# Mutations in a minibinder against a wheat dirigent protein

The target is a dirigent protein from Triticum.

Target sequence: MANFQITPRAAFVESNELNFRSLYLFHTPLGSNQNQSGIIDSNVTTGLGAAVVNNWPICDGPSPGATVVARAQGLHIYAGNWQNTFSITFEVERFKGSTLQVMGISVEEGEWAIVGGTGQFAMATGVIYKKFHEQRSEGNIIELTIHGFCPMVHR

Starting binder sequence: SDFTDEQKLEMAKKMKKFVKKERKKNGGKVDLAKARSAFKAFASSLDVSSRAINRLFVNLMYMFDMSQ

Modelled complex:
Amino acid sequence: MANFQITPRAAFVESNELNFRSLYLFHTPLGSNQNQSGIIDSNVTTGLGAAVVNNWPICDGPSPGATVVARAQGLHIYAGNWQNTFSITFEVERFKGSTLQVMGISVEEGEWAIVGGTGQFAMATGVIYKKFHEQRSEGNIIELTIHGFCPMVHR
Amino acid sequence: SDFTDEQKLEMAKKMKKFVKKERKKNGGKVDLAKARSAFKAFASSLDVSSRAINRLFVNLMYMFDMSQ
């Protein structure tokens, strides 16, 4: 027999605040280190339904020798704006295997929403701020600031 | 066949110029049908498949939107 119990909770829930700064996303759609690919070309004149896949490294610095600490992996679909939907999978030992789930739209200087998480970031919410860092011939580098909250996992 | 890395960079340069000009004319907007036609014209002398053309076009249009 199914049970649909809903229990009110206190207004204050203990949470961790995430403040991750000086992260650099390497957006490289061209060249030998290509990390983005078009997968669907829409046949409607508006471009509706065109799709791109990405696997962008997120590094602890903007130089080629910087350490990869996470990867943004997902899909971007044209729906009048480019809808962005991807996971950030952490590789740095402290958070290895934990994820943030991200949604947003492409705008010049914009934000991505954190709509969830897994592992150490379960039930995360928050925002990711994008800041242009450097233009290159093969792509660009975007500085990220991650500001979020997730409930403390009790035991 | 597919674009070489050098061809992709050349196509990106041509499309960047086109997109920049169109944005100035149209208040920051780019007509995707017009852009697709221009891209196909730029690629017309190259021995590349229609699939390669379509995939590169979509990738470049997203790239320009994210870079701005």

All structures here are computer models, and every effect on binding is predicted from them rather than measured.

## Arginine 55 to asparagine, tyrosine 62 to threonine, glutamine 68 to arginine

As long as these mutations are included, the binder is predicted to underperform its parent, the best design so far. In helix 3, the parent's Tyr62 lies against target Gln36, Val52, Trp56, His76 and Trp82. The shorter threonine no longer reaches Val52 or Trp56, a loss that may outweigh new hydrogen bonds from binder Asn55 and Arg68.

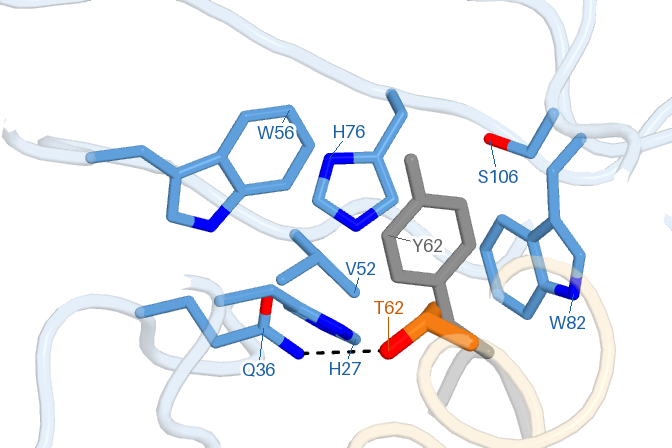
Tyrosine 62 to threonine near target Trp56, His76 and Trp82, with the old side chain gray, the new one orange and target residues blue. In every panel, a dashed line is a polar contact in that particular model; only those that persist from model to model count as bonds in the text.

## Arginine 36 to methionine

With this helix 2 mutation, predicted binding ends up about the same, and the parent stays. Methionine gives up a salt bridge to target Asp41 and a hydrogen bond to the Ser42 backbone. These apparently contribute little, perhaps because water competes for them.

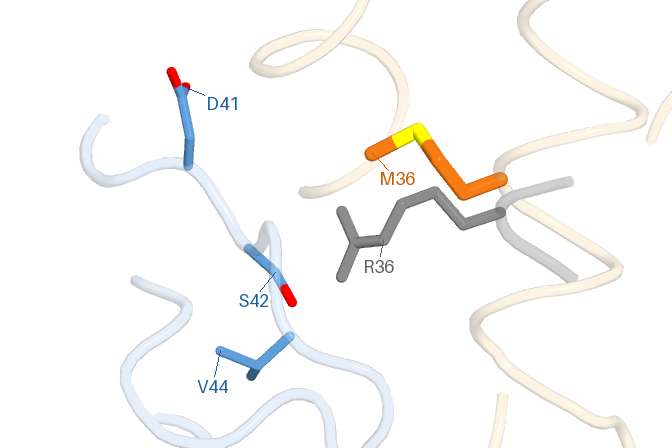
Arginine 36 to methionine beside target Asp41, Ser42 and Val44.

## Leucine 9 to isoleucine, arginine 55 to glycine, methionine 66 to glutamine, glutamine 68 to serine

The predicted binding outlook for this mutant is negative. Binder Ile9 loses target Leu30 and Glu138, Gly55 only grazes target Gly38, and Gln66 leaves target His27 and Trp56. New hydrogen bonds to target Ser106 and Glu108 seem a poor exchange for that packing.

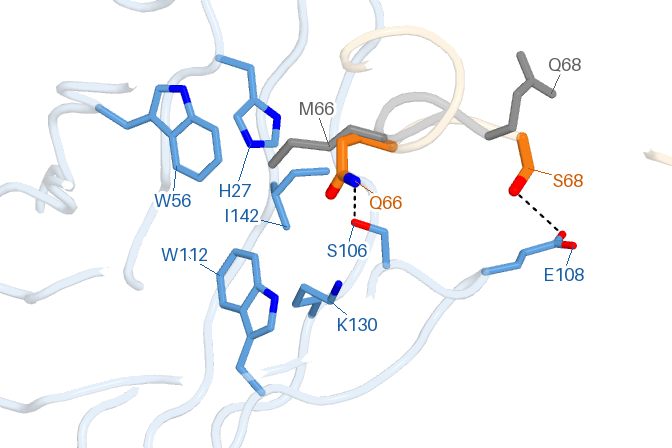
Methionine 66 to glutamine and glutamine 68 to serine near target His27, Trp56, Ser106 and Glu108.

## Asparagine 59 to lysine

With lysine here, the binder is expected to fall far behind the parent. Asn59, in helix 3, hydrogen-bonds to target Gln36 and to the backbone at Pro29 and Gln36. The mutant cannot be placed reliably, suggesting that a long, charged side chain does not fit this close polar site.

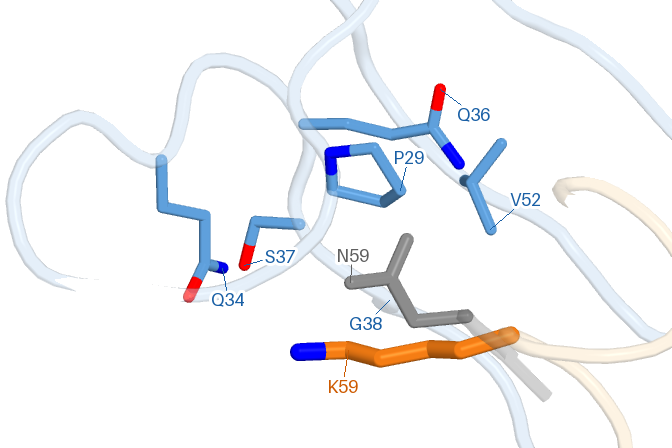
Asparagine 59 to lysine among target Pro29, Gln36 and Ser37.

## Methionine 63 to tyrosine

As for this helix 3 mutation, the binder ends up with far better predicted binding and becomes the parent. Tyrosine keeps methionine's packing on target His27 and Pro29, trades Leu30 for Gly139, and hydrogen-bonds to Gln135. A broad ring with a polar tip plausibly suits both parts of this surface. Binder Ala12 now covers target Leu30.

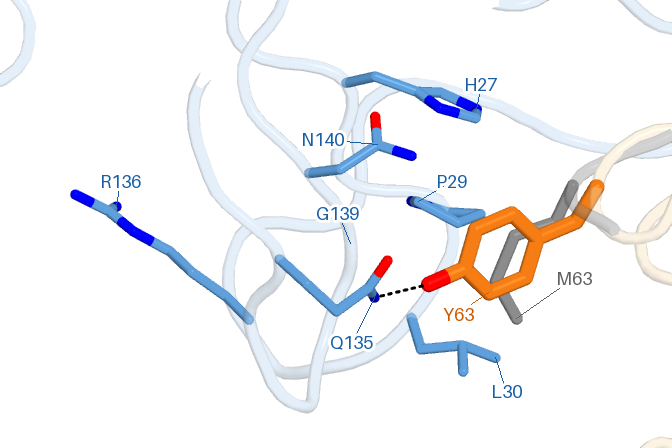
Methionine 63 to tyrosine near target His27, Pro29, Gln135 and Gly139.

## Lysine 8 to glutamine, asparagine 54 to serine, aspartate 65 to glutamine, glutamine 68 to asparagine

The predicted outlook is positive, and all four mutations are carried forward. Binder Gln8 bonds to the backbone of target Gly31 instead of to Gln34, while Gln65 gains a hydrogen bond to target Ser106. Binder Ser54 and Asn68 preserve bonds to target Asp41 and Thr45, respectively. Better-placed polar groups may explain the gain, though no mutation is isolated.

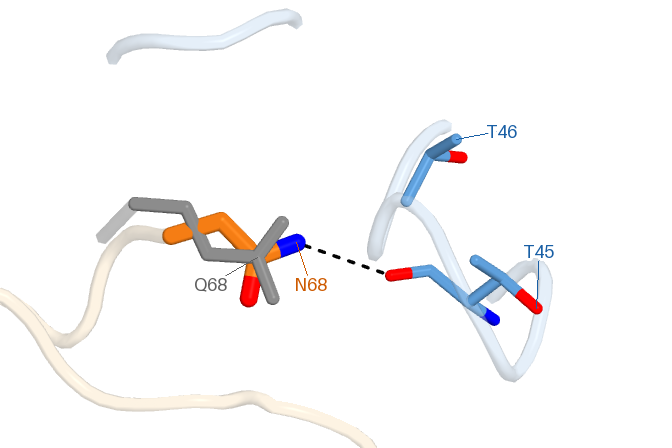
Glutamine 68 to asparagine beside target Thr45 and Thr46.

## Leucine 32 to phenylalanine, arginine 36 to phenylalanine, leucine 56 to tyrosine

As long as it carries these rings, the binder is predicted to trail the parent badly. All three find packing, on target Thr46, Gly47, Tyr78, Val44 and Leu30, but binder Ser54 loses its bond to target Asp41, as does position 36. The added bulk may disturb how helix 3 sits.

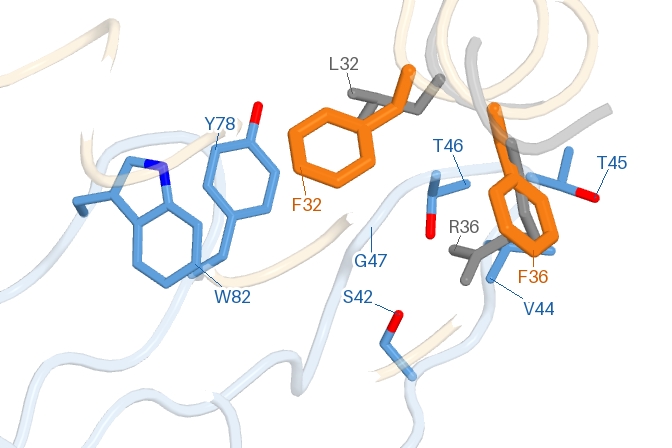
Leucine 32 and arginine 36, each to phenylalanine, near target Val44, Thr46, Gly47 and Tyr78.

## Alanine 33 to valine

With valine in this helix 2 position, modelled binding ends up much as before, and the parent is retained. Alanine grazes target Val44, and valine merely brushes Thr45 as well, probably burying too little surface to matter.

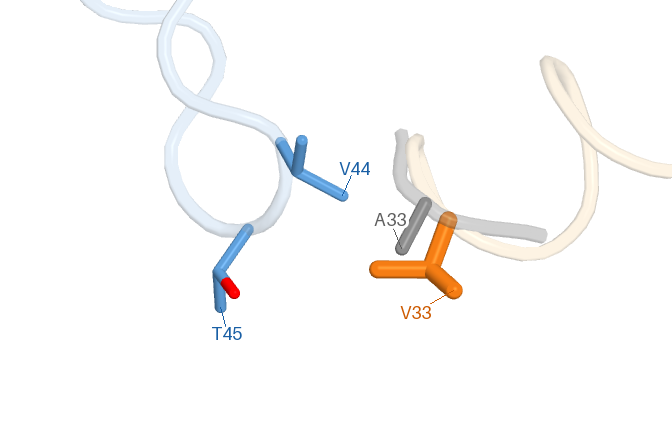
Alanine 33 to valine beside target Val44 and Thr45.

## Aspartate 5 to glutamate, leucine 32 to methionine, arginine 36 to tyrosine, asparagine 68 to phenylalanine

The computed outlook for binding is unfavorable. Binder Glu5 and Phe68 give up hydrogen bonds to the target backbone at Ser32 and Thr45, and Tyr36 finds no stable partner. Binder Met32 and Phe68 settle against target Gly47, and Phe68 against Tyr78, possibly displacing binder Met61, which loses both.

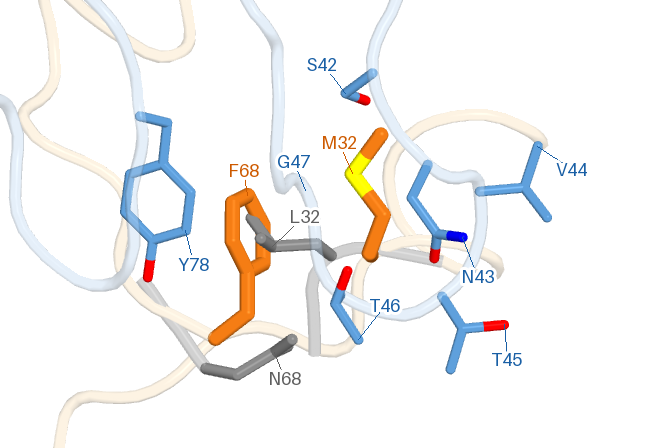
Leucine 32 to methionine and asparagine 68 to phenylalanine near target Thr45, Gly47 and Tyr78.

## Arginine 55 to lysine, methionine 61 to glutamine, tyrosine 62 to arginine, methionine 66 to leucine

With these mutations included, the binder is expected to underperform the parent by a wide margin. Binder Met61 spans target Gly47, Ala50, Tyr78 and Trp82, whereas glutamine keeps only Trp82. Binder Arg62 bonds to target His27 but abandons Val52, Trp56 and His76. Polar side chains probably suit this largely hydrophobic patch poorly.

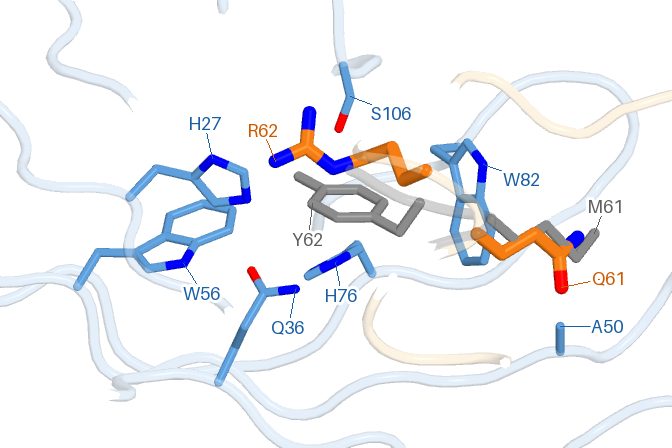
Tyrosine 62 to arginine and methionine 61 to glutamine near target Ala50, Trp56, His76 and Trp82.

## Serine 54 to tyrosine, arginine 55 to histidine, leucine 60 to glutamine

As for this mutant, predicted binding ends up far worse, and no dependable binding geometry emerges. In the parent, Ser54 and Arg55 lie against target Asp41 and Gly38, while Leu60 scarcely reaches the target. Rigid rings may crowd that strand, but the cause is unresolved.

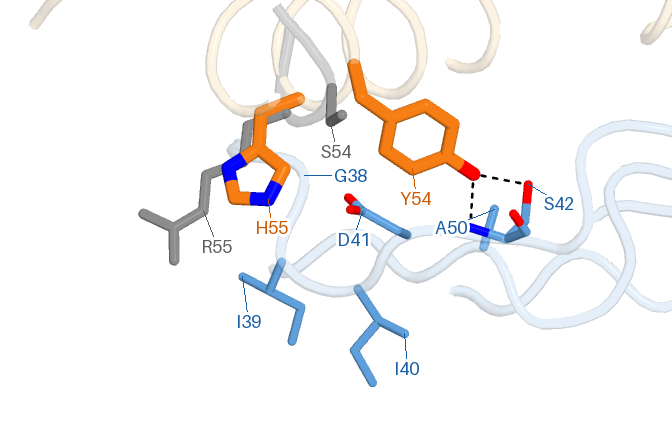
Serine 54 to tyrosine and arginine 55 to histidine beside target Gly38, Ile40 and Asp41.

## Leucine 9 to glutamine, arginine 36 to isoleucine, tyrosine 62 to tryptophan, asparagine 68 to serine

The predicted outlook is strongly negative. Binder Trp62 reaches target His27 but loses Gln36, Val52 and His76, and the whole binder shifts, as though the ring were too large. The other mutated positions also lose their hold, so tryptophan may not be solely responsible.

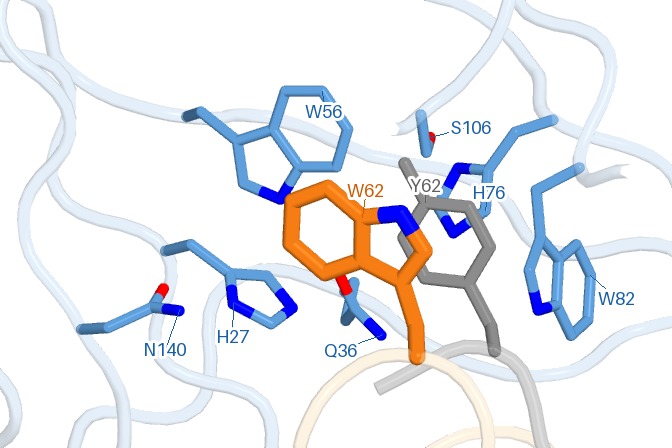
Tyrosine 62 to tryptophan among target His27, Trp56, His76 and Trp82.

## Arginine 55 to serine, valine 58 to threonine, tyrosine 62 to phenylalanine

As long as these mutations are included, the binder is predicted to outbind the parent, which it replaces. Binder Phe62 loses hydrogen bonds to target His76 and Ser106 but keeps the packing on Gln36, Val52, Trp56, His76 and Trp82, suggesting that the ring matters more than the hydroxyl. Binder Ser55 bonds to the backbone of target Gly38, and Thr58 still rests on target Gly38 and Ala50. Their separate contributions are unknown.

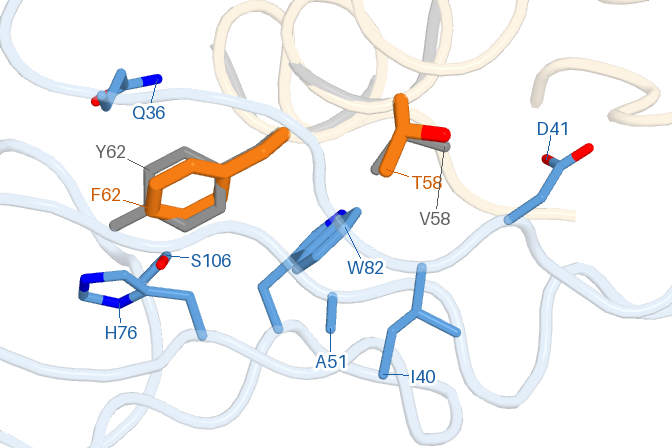
Tyrosine 62 to phenylalanine and valine 58 to threonine near target Gln36, Asp41, His76 and Trp82.

## Leucine 9 to tyrosine, alanine 12 to glutamate, serine 55 to proline, tyrosine 63 to asparagine

Here the binder ends up with much weaker predicted binding. Binder Asn63 bonds to target Gln36 but loses His27 and Gln135, probably undoing tyrosine's benefit. Binder Pro55 cannot make serine's hydrogen bond and may strain helix 3, while Glu12 puts a charge against target Leu30.

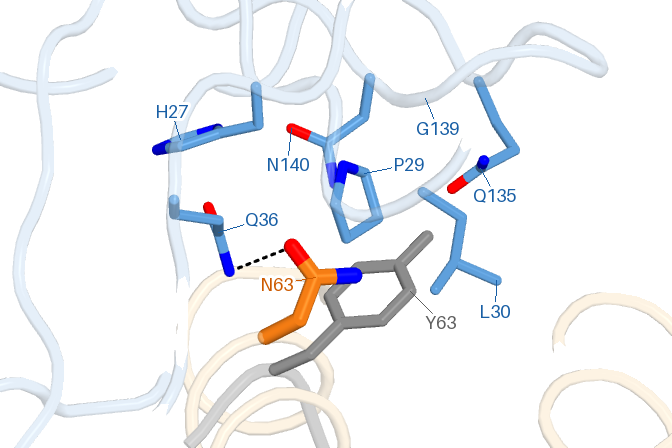
Tyrosine 63 to asparagine near target His27, Pro29, Gln36 and Gln135.

## Arginine 36 to glutamine, asparagine 59 to leucine, methionine 61 to leucine

The modelled binding outlook is very poor. Binder Leu59 touches target Pro29 but cannot reproduce asparagine's hydrogen bonds, and Leu61 retains only Trp82 of its target patch. Since binder Arg36 was dispensable earlier, these losses are the likelier causes.

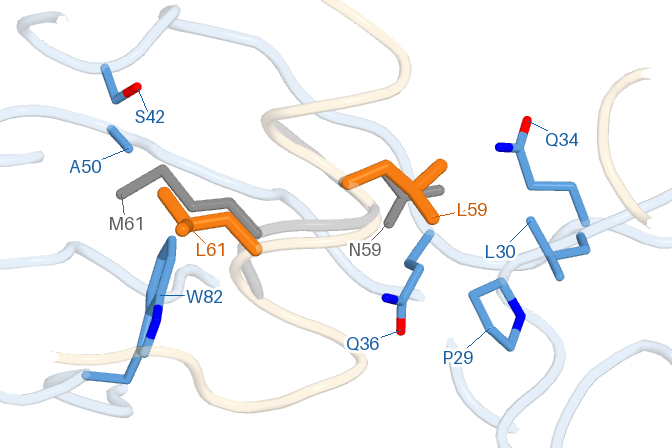
Asparagine 59 and methionine 61, each to leucine, near target Pro29, Gln36, Ala50 and Trp82.

## Leucine 9 to phenylalanine

With this helix 1 mutation, the binder is expected to track the parent closely, and leucine stays. The ring keeps target Leu30 and Glu138 and adds Gly31. Leucine apparently supplies most of the useful packing already.

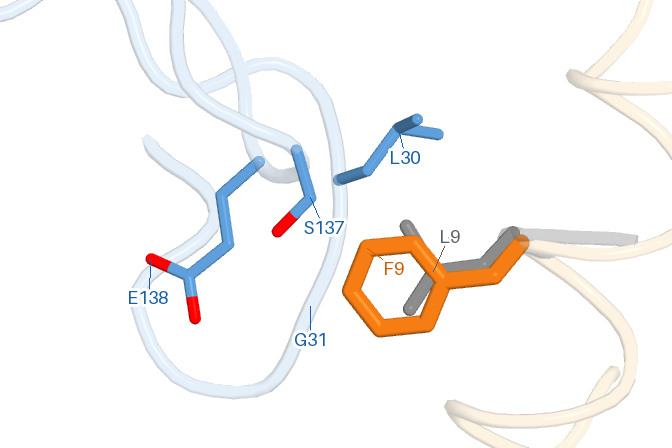
Leucine 9 to phenylalanine beside target Leu30, Gly31 and Glu138.

## Threonine 58 to serine, asparagine 59 to glycine, tyrosine 63 to histidine

As for these mutations, computed binding ends up far worse. Binder Ser58 trades packing on target Gly38 and Ala50 for a bond to the Ile40 backbone. Binder Gly59 keeps only a backbone bond to target Gln36, and His63 still packs but misses target Gln135. Together, the smaller residues probably leave helix 3 loosely anchored.

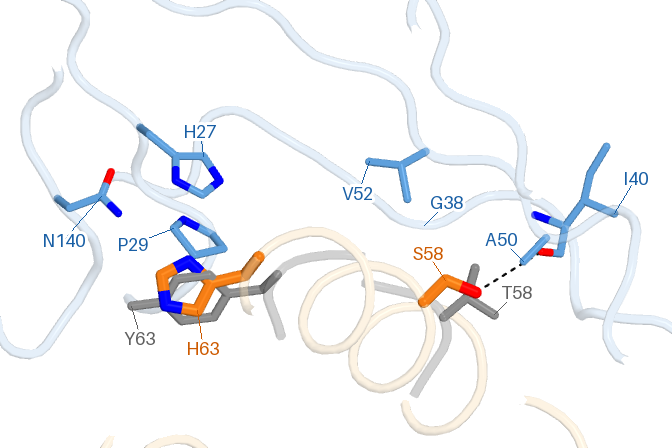
Tyrosine 63 to histidine and threonine 58 to serine near target His27, Pro29, Ile40 and Ala50.

## Arginine 36 to glutamine, methionine 61 to tyrosine, serine 67 to valine

The predicted outlook is decidedly negative. Binder Tyr61 keeps methionine's partners, adds target Ser42 and bonds to the Gly47 backbone, while Val67 still meets target Tyr78. Binder Leu32 and Thr58 lose packing, which hints at crowding, but the contacts do not explain so large a decline.

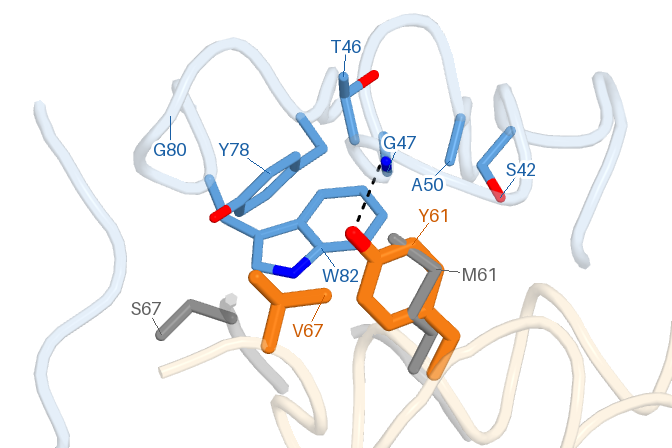
Methionine 61 to tyrosine and serine 67 to valine near target Gly47, Tyr78 and Trp82.

## Arginine 36 to glutamine, asparagine 59 to serine, glutamine 65 to methionine

With these mutations included, the binder is predicted to underperform the parent. Binder Ser59 still bonds to target Gln36 but not to the Pro29 backbone, so it seems only a partial substitute. Binder Met65 gains packing on target Trp82, while Thr58 and Met61 both lose target Ala50.

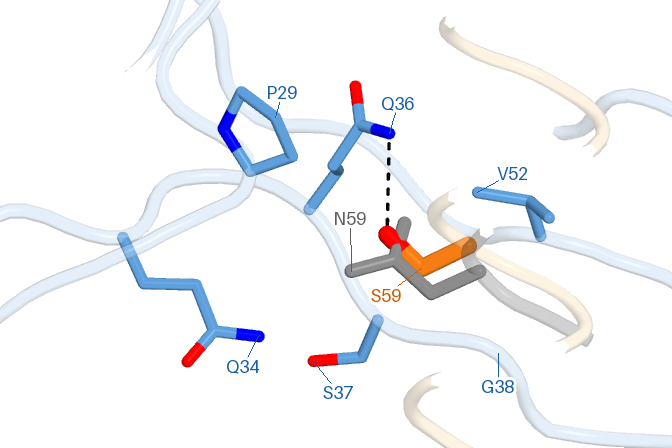
Asparagine 59 to serine near target Pro29 and Gln36.

## The final design and what the target favors

The best design combines Gln8, Ser54, Ser55, Thr58, Phe62, Tyr63, Gln65 and Asn68. It has a confidently modelled interface and is predicted to bind far better than the starting binder.

Final binder sequence: SDFTDEQQLEMAKKMKKFVKKERKKNGGKVDLAKARSAFKAFASSLDVSSRAISSLFTNLMFYFQMSN

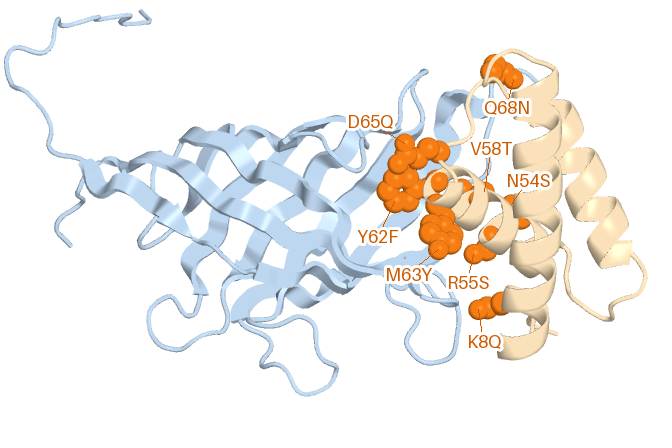
The final complex, with the target pale blue, the binder pale orange and side chains that differ from the start as orange spheres.

The predictions favor an interface carried by helix 3. The clearest single-mutation evidence supports binder Tyr63, which packs on target His27 and Pro29 while bonding to Gln135, and binder Asn59, which bridges target Pro29 and Gln36. Combined mutants suggest a phenylalanine-sized ring at binder position 62, against target Val52, Trp56, His76 and Trp82, and a flexible methionine at 61, across target Ala50, Tyr78 and Trp82. Small polar residues at binder positions 54, 55 and 58 suit the target strand around Gly38 and Asp41. Toward the edges, binder position 9 accepts leucine or phenylalanine, 33 tolerates valine, and 36 can do without its salt bridge.

The predictions argue against replacing binder Asn59 or Met61, shortening Tyr63, putting a small, charged or oversized residue at 62, or adding several bulky rings at once. Extra contacts at the rim seldom appear to repay a disturbance of helix 3.